The target was dihydroneopterin aldolase from a Marinimicrobia bacterium: MHKYKIKDLKFHGYHGLYEEEKENGQNFFITISYEVKNSNDIKDEIHDVIDYSMIIKHTKFIFKSKRYVLMENLCKDIYDYLTSRFPVINLSIEIKKINPTLNDEVEYISTLYNG

The starting binder was an antibody Fv: VH: QVQLPESGPRLVKPSETLSLTCSVSGESISNDEAQWTWIRQHPGKGLEWIGNILDGLPTEYSPSLKTRLTISIDTSKNQFYLRLNSATAADTAVYYCARLSVMRRGKVPLGMALDVWGQGTTVTVSS VL: DIVMTQSPLSLPVTPGEPASISCRSSQSLVDSDGQLYLDWYLQKPGQSPQLLIYLASKRFSGVPDRFSGSGSGTYFTLKISRVEAEDVGVYYCMQNLKLPFTFGQGTKVEIK

Computed backbone of the complex, before any changes:
């Protein structure tokens, strides 16, 4: 079974608990990992796989449609949208912030949701 | 300025397909901060949401209409469409297309609302 | 489906006086972001609906400040502080928290 990963999809947004995050914004990096139902039937044709651009488009839509205070909710909403629209299994959504407001001693903080 | 004129036949016979077109002018239908929406208003009654479409992806449909309903989009024509199969008298209504847009305060997205509506087109389903 | 119930269904008004319309939802319209997913629309005679208020209390661009919205959980109010003749029409609340999006029955506002 093939496993797919879209690593560190970069979006600018205003998500987060703190007022500085709401006012100034920051870059977020989203990693999406998944497998495709019945992927063992792949013939060398483009329609036999999920078009990654459609996954990215849906993810961008959720990311941009409103502000989330908690990354857990953004992760879950992306997860729910993708599972309802694509034949994916073992889906995992990770959202990473590289310059967290409260702790300059870490390289990044991330939230992961996998169902 | 964004405008959403609806067009299509105003009279549809029972059991036939109701088909409407919404032409988007003043912006690209590929706007990634919008969904395109069909809503109808029955005679002397309120508004009913029919469905939303996001470019290139399956739409969200009202559960009550889903088995008869297709909403589609043609980005090269800047148009989106409504097809409602097996029309009955209960489908007589004014049909609106509308834009479901991201609302903002400054740069911050707050949520979505129906900020642009077409003028509406009346469709009558009658013998 | 979330059922939206408006009151009153008909509201005769005198110009210059305040007016108030209520909307009740069968489920809470609060999302995890703390916002209330309730919009108000006005359909003036012979026109398409137009957005007045989104997220229960936020006025859409160009909407006069005599219109205000408020609410909590399942109960919402649209107020007009001083009714003008141009405010006549049918007012609808709509929830957009959960699909299918649903509207109230409408409140017809007309001059006495």
């Amino acid at each position: 079974m093939h496993k797919y990963k879209i690593k560190d999809l970069k979006f600018h947004g205003y998500h987060g608990l703190y007022e500085e995050e709401k006012e100034n914004g920051q870059n977020f990096f989203i990693t999406i990992s998944y497998e495709v139902k019945n992927s063992n039937d792949i013939k060398d044709e483009i329609h036999d796989v999920i078009d990654y651009s459609m996954i990215i488009k849906h993810t961008k839509f959720i990311f941009k449609s409103k502000r989330y205070v908690l990354m857990e909710n953004l992760c879950k909403d992306i997860y729910d949208y993708l599972t309802s629209r694509f034949p994916v299994i073992n889906l995992s959504i990770e959202i990473k912030k590289i310059n967290p407001t409260l702790n300059d001693e870490v390289e990044y903080i991330s939230t992961l949701y996998n169902g | 300025q964004v405008q959403l004129p609806e067009s299509g036949p105003r009279l549809v016979k029972p059991s036939e397909t109701l088909s409407l077109t919404c032409s988007v002018s003043g912006e690209s239908i590929s706007n990634d901060e919008a969904q395109w929406t069909w809503i109808r208003q029955h005679p002397g009654k309120g508004l009913e949401w029919i469905g939303n479409i996001l470019d290139g992806l399956p739409t969200e449909y009202s559960p009550s209409l889903k088995t008869r309903l297709t909403i589609s989009i043609d980005t090269s024509k800047n148009q989106f469409y409504l097809r409602l199969n097996s029309a009955t008298a209960a489908d007589t209504a004014v049909y609106y297309c509308a834009r479901l847009s991201v609302m903002r305060r400054g740069k911050v997205p707050l949520g979505m609302a129906l900020d642009v509506w077409g003028q509406g087109t009346t469709v009558t389903v009658s013998s | 489906d979330i059922v939206m119930t408006q009151s009153p269904l008909s509201l005769p008004v005198t110009p210059g006086e305040p007016a108030s319309i209520s909307c009740r939802s069968s489920q809470s319209l609060v999302d995890s972001d703390g916002q209330l997913y309730l919009d108000w629309y006005l359909q003036k005679p012979g026109q398409s609906p137009q957005l007045l208020i989104y997220l229960a209390s936020k006025r859409f661009s160009g909407v006069p400040d005599r219109f205000s919205g408020s609410g909590s959980g399942t109960y919402f109010t649209l107020k007009i502080s001083r009714v003008e003749a141009e405010d006549v029409g049918v007012y609808y609340c709509m929830q957009n928290l959960k699909l299918p999006f649903t509207f109230g029955q409408g409140t017809k506002v007309e001059i006495k």

Numbering is sequential along each chain; binder residues carry VH or VL, and unprefixed residues are the target's. All structures and binding effects were model predictions, and experiments might show otherwise.

The site was a largely helical surface where M54 and F61 lay among basic side chains, adjoining a loop bearing K66 and R67. VH covered the hydrophobic patch and placed carboxylates against K57, K60, K64 and R85, while CDR-L1 met K66. The starting Fv served as the template until a better mutant replaced it.

VH L57Y/P58G merited a look because it improved predicted binding. In CDR-H2, the leucine had rested on M54 and H58, whereas the tyrosine spanned M54 and F86. The glycine made only glancing contact, but removing proline may have let the loop settle, since VH D55 gained a hydrogen bond to H58. This mutant became the template.

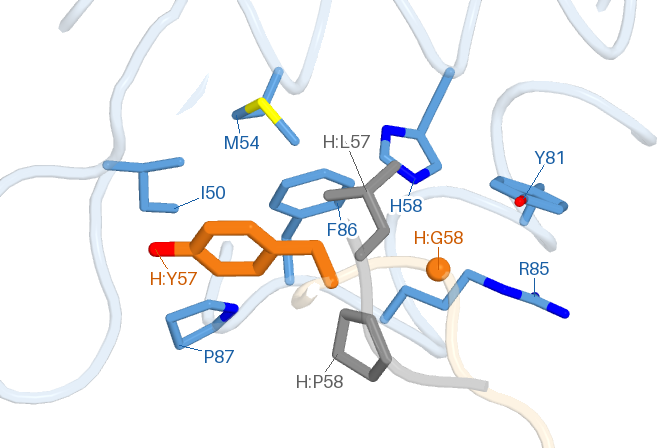
VH L57Y/P58G near M54, H58 and F86, with old side chains gray, new ones orange and target residues blue. In every panel, a dashed line is a polar contact in that particular model; only those that persist from model to model count as bonds in the text.

VH N31G/VL S32D was predicted to reduce affinity. The glycine only grazed K57, and the aspartate kept the serine's hydrogen bond to N73. However, VL D33 and VL Y37 lost their polar contacts with K66, and VH R104 and VH R105 approached target lysines, suggesting poorer charge pairing.

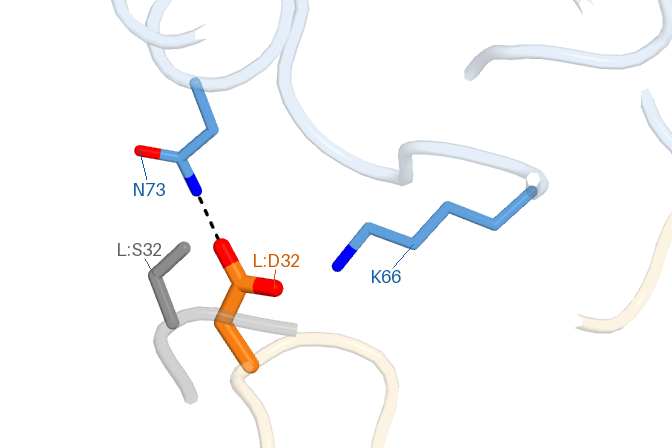
VL S32D beside K66 and N73.

VH P109Q/M112Y seemed to hurt modelled binding severely. In CDR-H3, the proline had lain against K64 and K66 while its backbone hydrogen-bonded to that of R67, and the methionine had covered F61 and S65. The mutant could not be placed reliably, so lost rigidity and crowding remained only possible explanations.

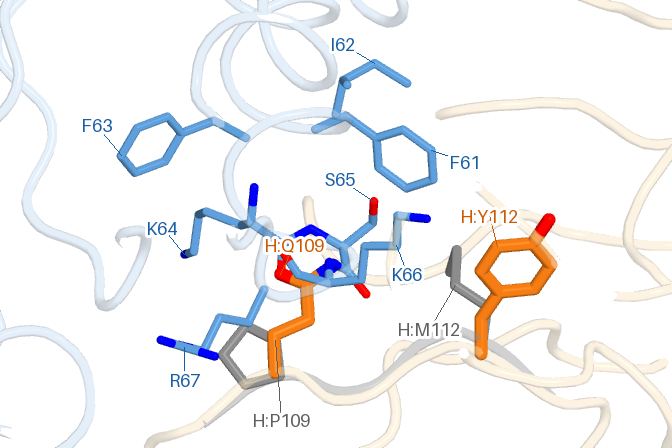
VH P109Q/M112Y laid onto the template's pose, near F61 and K64 through R67.

VH Q35L/E60D was of interest for strengthening predicted binding. The CDR-H1 leucine kept the glutamine's contact with F61, offering the ring a nonpolar partner. The shorter CDR-H2 aspartate gave up packing against R85 but preserved the salt bridge. Neither substitution could be credited alone, and both entered the template.

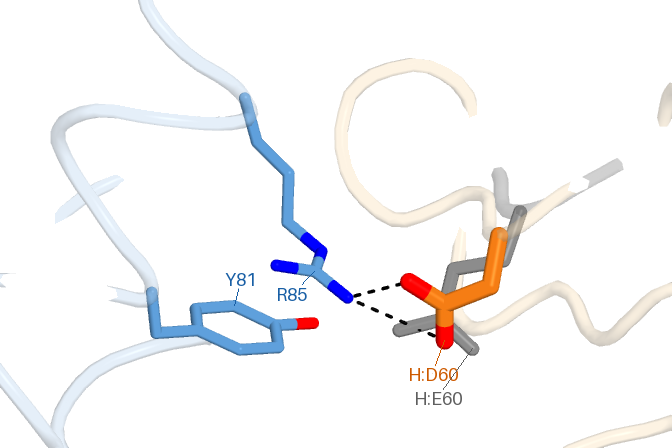
VH E60D beside Y81 and R85.

VH E33W/V108E was a strongly affinity-reducing change in the model. The tryptophan surrendered a salt bridge to K64 for slight contact with F61, and the glutamate lost the valine's packing against Y14 and R67. The backbone bond from VH P109 to R67 also disappeared, suggesting that CDR-H3 had loosened.

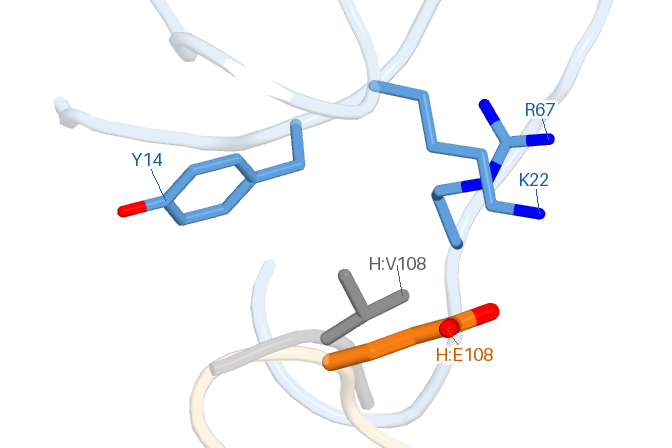
VH V108E among Y14, K22 and R67.

VH D60Y/VL D31E appeared to harm predicted binding greatly. The tyrosine leaned on S84 and R85 but could not replace the salt bridge to R85. The longer VL carboxylate lost K66 and lay near D77, where repulsion was likely.

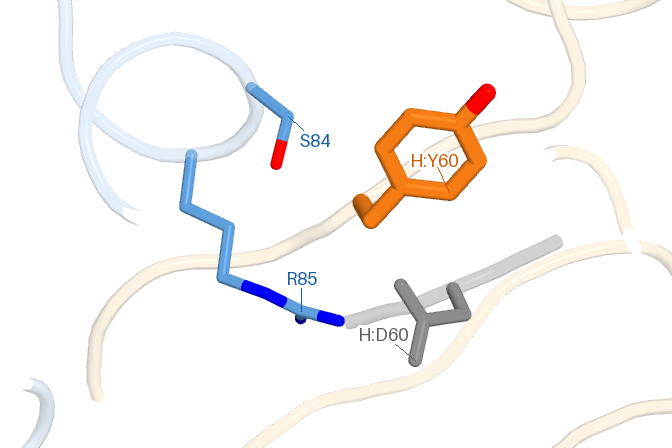
VH D60Y beside S84 and R85.

VH V102Q/VL S32Y deserved attention because it impaired computed binding. The glutamine exchanged packing against S65 for contact with K64 and a hydrogen bond to the F61 backbone. The tyrosine lay against Y68 and N73 and bonded to D77. These gains apparently did not repay the loss of the R67 backbone bond and the salt bridge from VL D33 to K66.

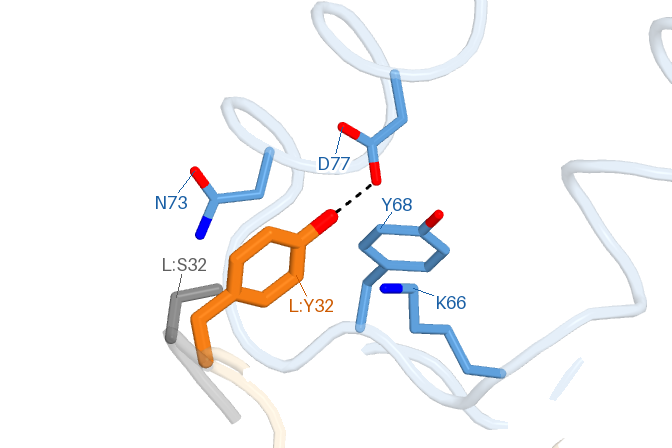
VL S32Y among K66, Y68, N73 and D77.

VH Y57G/P109D lowered predicted affinity sharply. Glycine removed the ring that had covered M54 and F86, and aspartate kept none of the proline's contacts with K64, K66 and R67. Both CDR-H2 and CDR-H3 had probably lost an anchor.

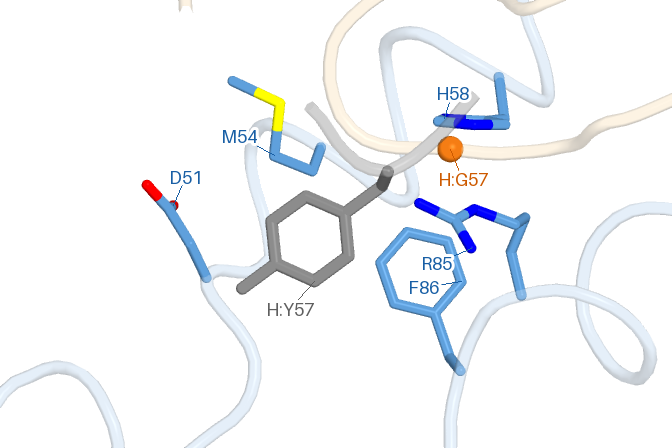
VH Y57G near M54, H58 and F86.

VH Y57L/T59P seemed detrimental to modelled binding. The leucine lay against K57, H58, F61 and Y81 instead of M54 and F86, while the proline, like the threonine before it, had no stable partner. VH L54 and VH D55 lost packing, suggesting that the loop had shifted unfavorably.

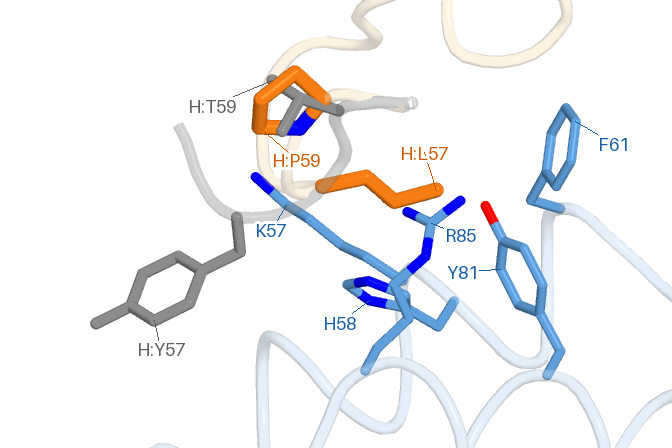
VH Y57L/T59P near K57, H58, F61 and Y81, with the template laid onto the new pose.

VH D32M/M112V was notable for weakening predicted binding. The new methionine traded a salt bridge to K60 for packing against K57, and the valine, probably too short, scarcely reached F61 and S65. VH E33 also parted from K64.

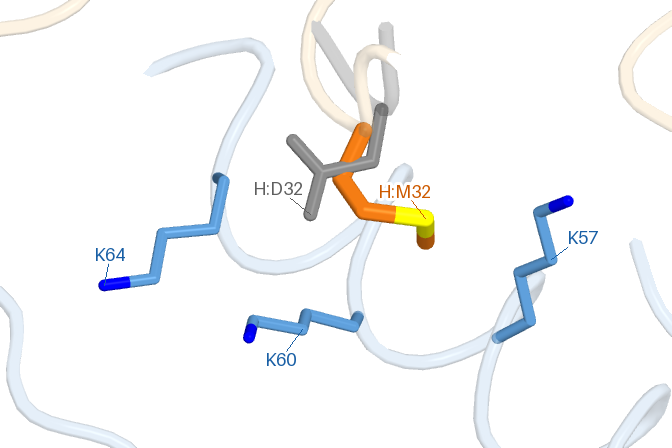
VH D32M near K57, K60 and K64.

VH Y57F/V102L was computed to be an affinity-reducing change. The phenylalanine retained M54 but lost F86, while the leucine met S65 as the valine had. Although both substitutions were conservative, the K60 salt bridge and the R67 backbone bond disappeared, which may explain the decline.

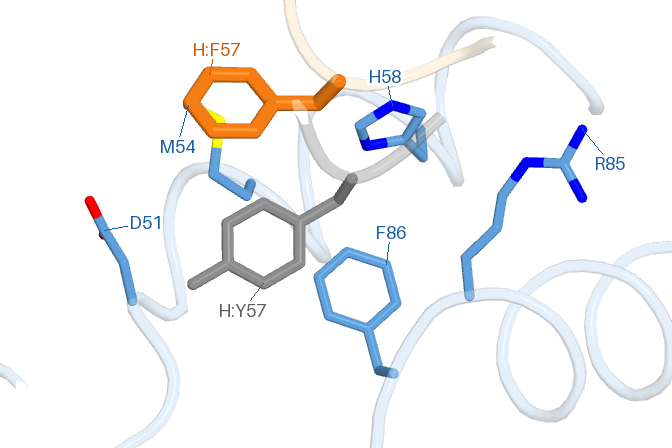
VH Y57F near M54, H58 and F86.

VH D32N/D55Y appeared to damage predicted binding badly. The aspartates had paired with K60 and K57, respectively, and VH D55 had also hydrogen-bonded to H58. Their neutral replacements merely brushed the helix, consistent with a preference for acids opposite this basic surface.

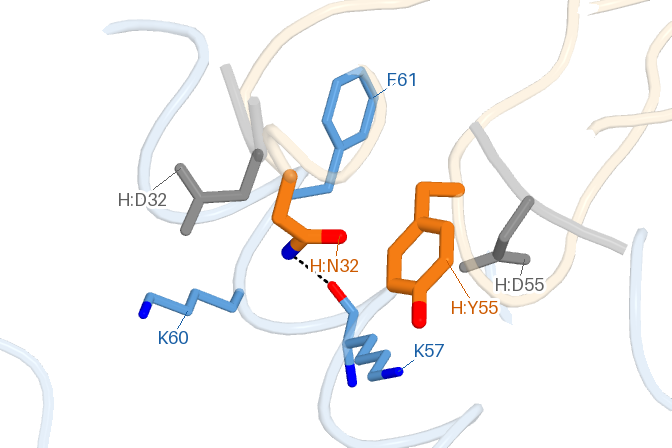
VH D32N/D55Y near K57, K60 and F61, with the template laid onto the new pose.

VH D32K/Y57R was instructive because it greatly impaired modelled binding. It replaced the acid facing K60 and the ring covering M54 and F86 with positive side chains. Repulsion was plausible, but no dependable complex emerged to support that reading.

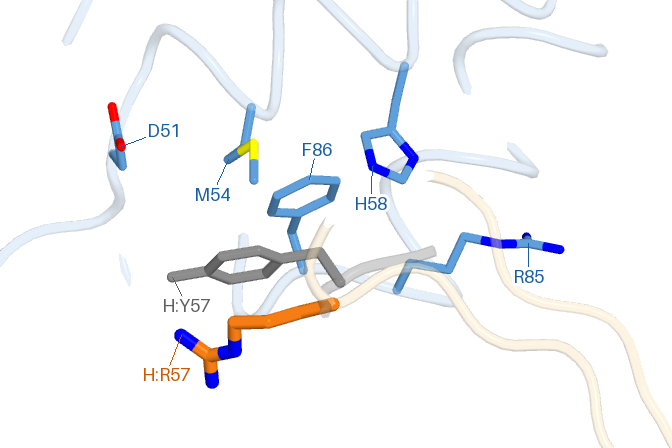
VH Y57R laid onto the template's pose, near M54, R85 and F86.

VH L110K/VL Y37S was expected to lower affinity. Both original residues had only skimmed K66. The lysine now sat near the like charge of K22, the serine made no lasting contact, and VL D33 lost its salt bridge to K66, any of which could have contributed.

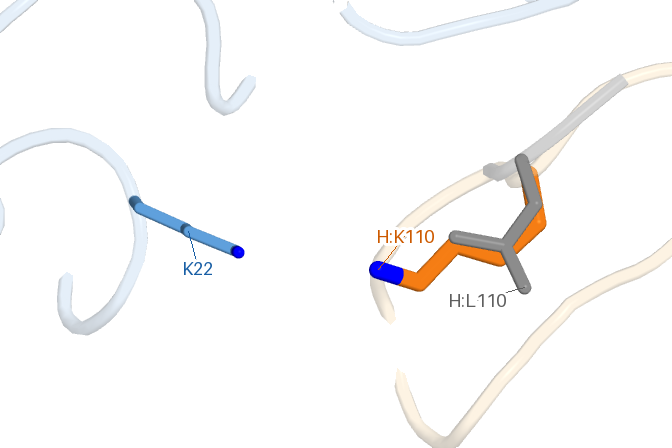
VH L110K beside K22.

VH Y57L/G58P seemed to hurt predicted binding. With the starting residues restored, the leucine hardly reached M54, contact with F86 vanished, and VH D55 lost its hydrogen bond to H58. The reversal supported the earlier gain without separating the two positions.

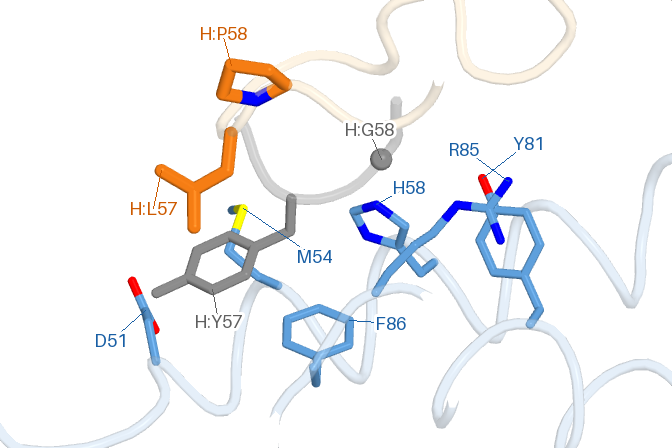
VH Y57L/G58P near M54, H58 and F86.

VL S32D/Y37F merited attention because it improved computed binding. Where the serine had bonded only to N73, the aspartate also formed a salt bridge with K66, nestled against Y68 and V69, and hydrogen-bonded to the backbone of V69 and L70, whose amides would suit a carboxylate. The phenylalanine pressed against K66, and VL D33 paired with R67, although CDR-H1 lost its salt bridges to K60 and K64. Since VL S32D had fared worse alongside VH N31G, its value apparently depended on context. Both VL substitutions joined the template.

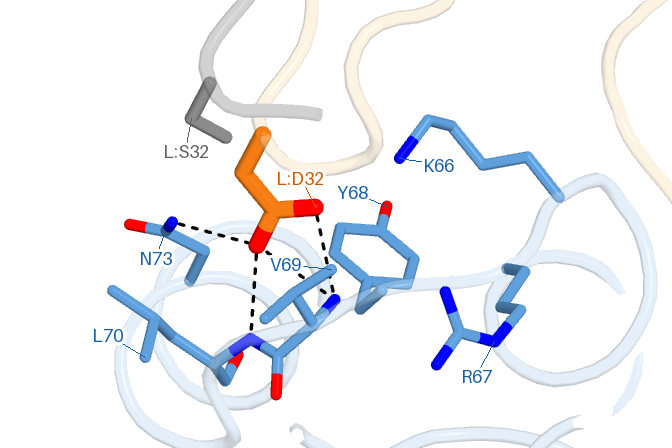
VL S32D beside K66, Y68, V69, L70 and N73.

VH L35K/Y57V was roughly affinity-neutral in the model. The lysine still lay against F61, presumably through its methylenes, and the valine kept M54 but not F86. VH D55 lost its hold on M54 and H58, perhaps offset by a restored K60 salt bridge and new hydrogen bonds to Y81 and R85. The template was retained.

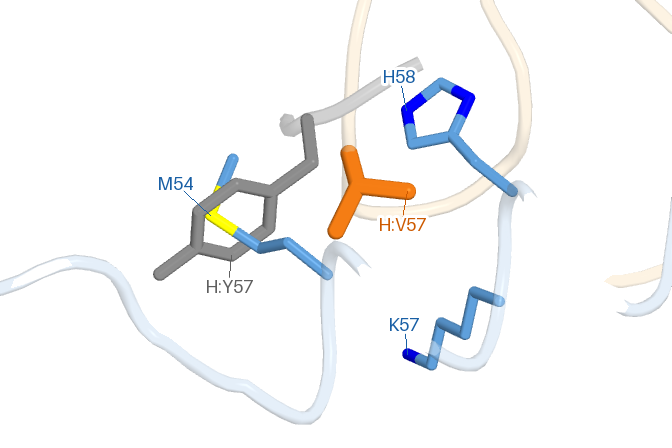
VH Y57V near M54, K57 and H58, with the template laid onto the new pose.

The best design carried VH Q35L/L57Y/P58G/E60D and VL S32D/Y37F: VH: QVQLPESGPRLVKPSETLSLTCSVSGESISNDEALWTWIRQHPGKGLEWIGNILDGYGTDYSPSLKTRLTISIDTSKNQFYLRLNSATAADTAVYYCARLSVMRRGKVPLGMALDVWGQGTTVTVSS VL: DIVMTQSPLSLPVTPGEPASISCRSSQSLVDDDGQLFLDWYLQKPGQSPQLLIYLASKRFSGVPDRFSGSGSGTYFTLKISRVEAEDVGVYYCMQNLKLPFTFGQGTKVEIK

It was predicted to bind far better than the starting Fv, with moderate confidence in the modelled interface.

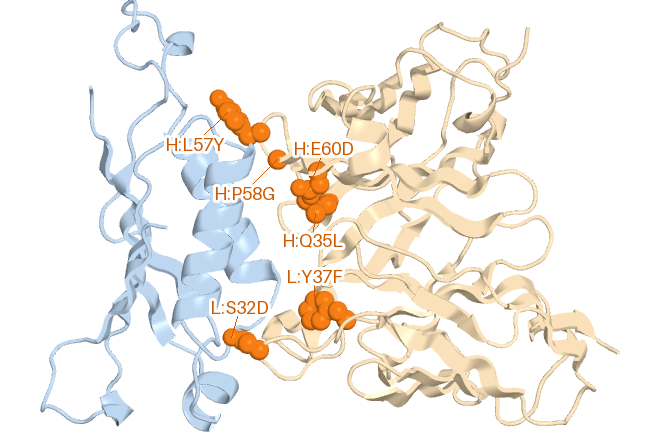
The final complex, with the target pale blue, the binder pale orange and substituted side chains as orange spheres.

Overall, the predictions favored a nonpolar center bordered by short acids. VH L35, VH L54 and VH M112 covered F61, while VH Y57, followed by glycine, reached M54 and F86, although the tolerated VH L35K/Y57V pair suggested some latitude. VH V108 and VH P109 held CDR-H3 against R67. Aspartates at VH 55 and VH 60 met K57 and R85, and those at VL 31 to 33 engaged the loop from K66 to L70, with VL F37 alongside K66. The predictions disfavored combinations that replaced these acids with aromatics, brought like charges together, shortened VH M112 or put polar residues in place of VH V108 or VH P109.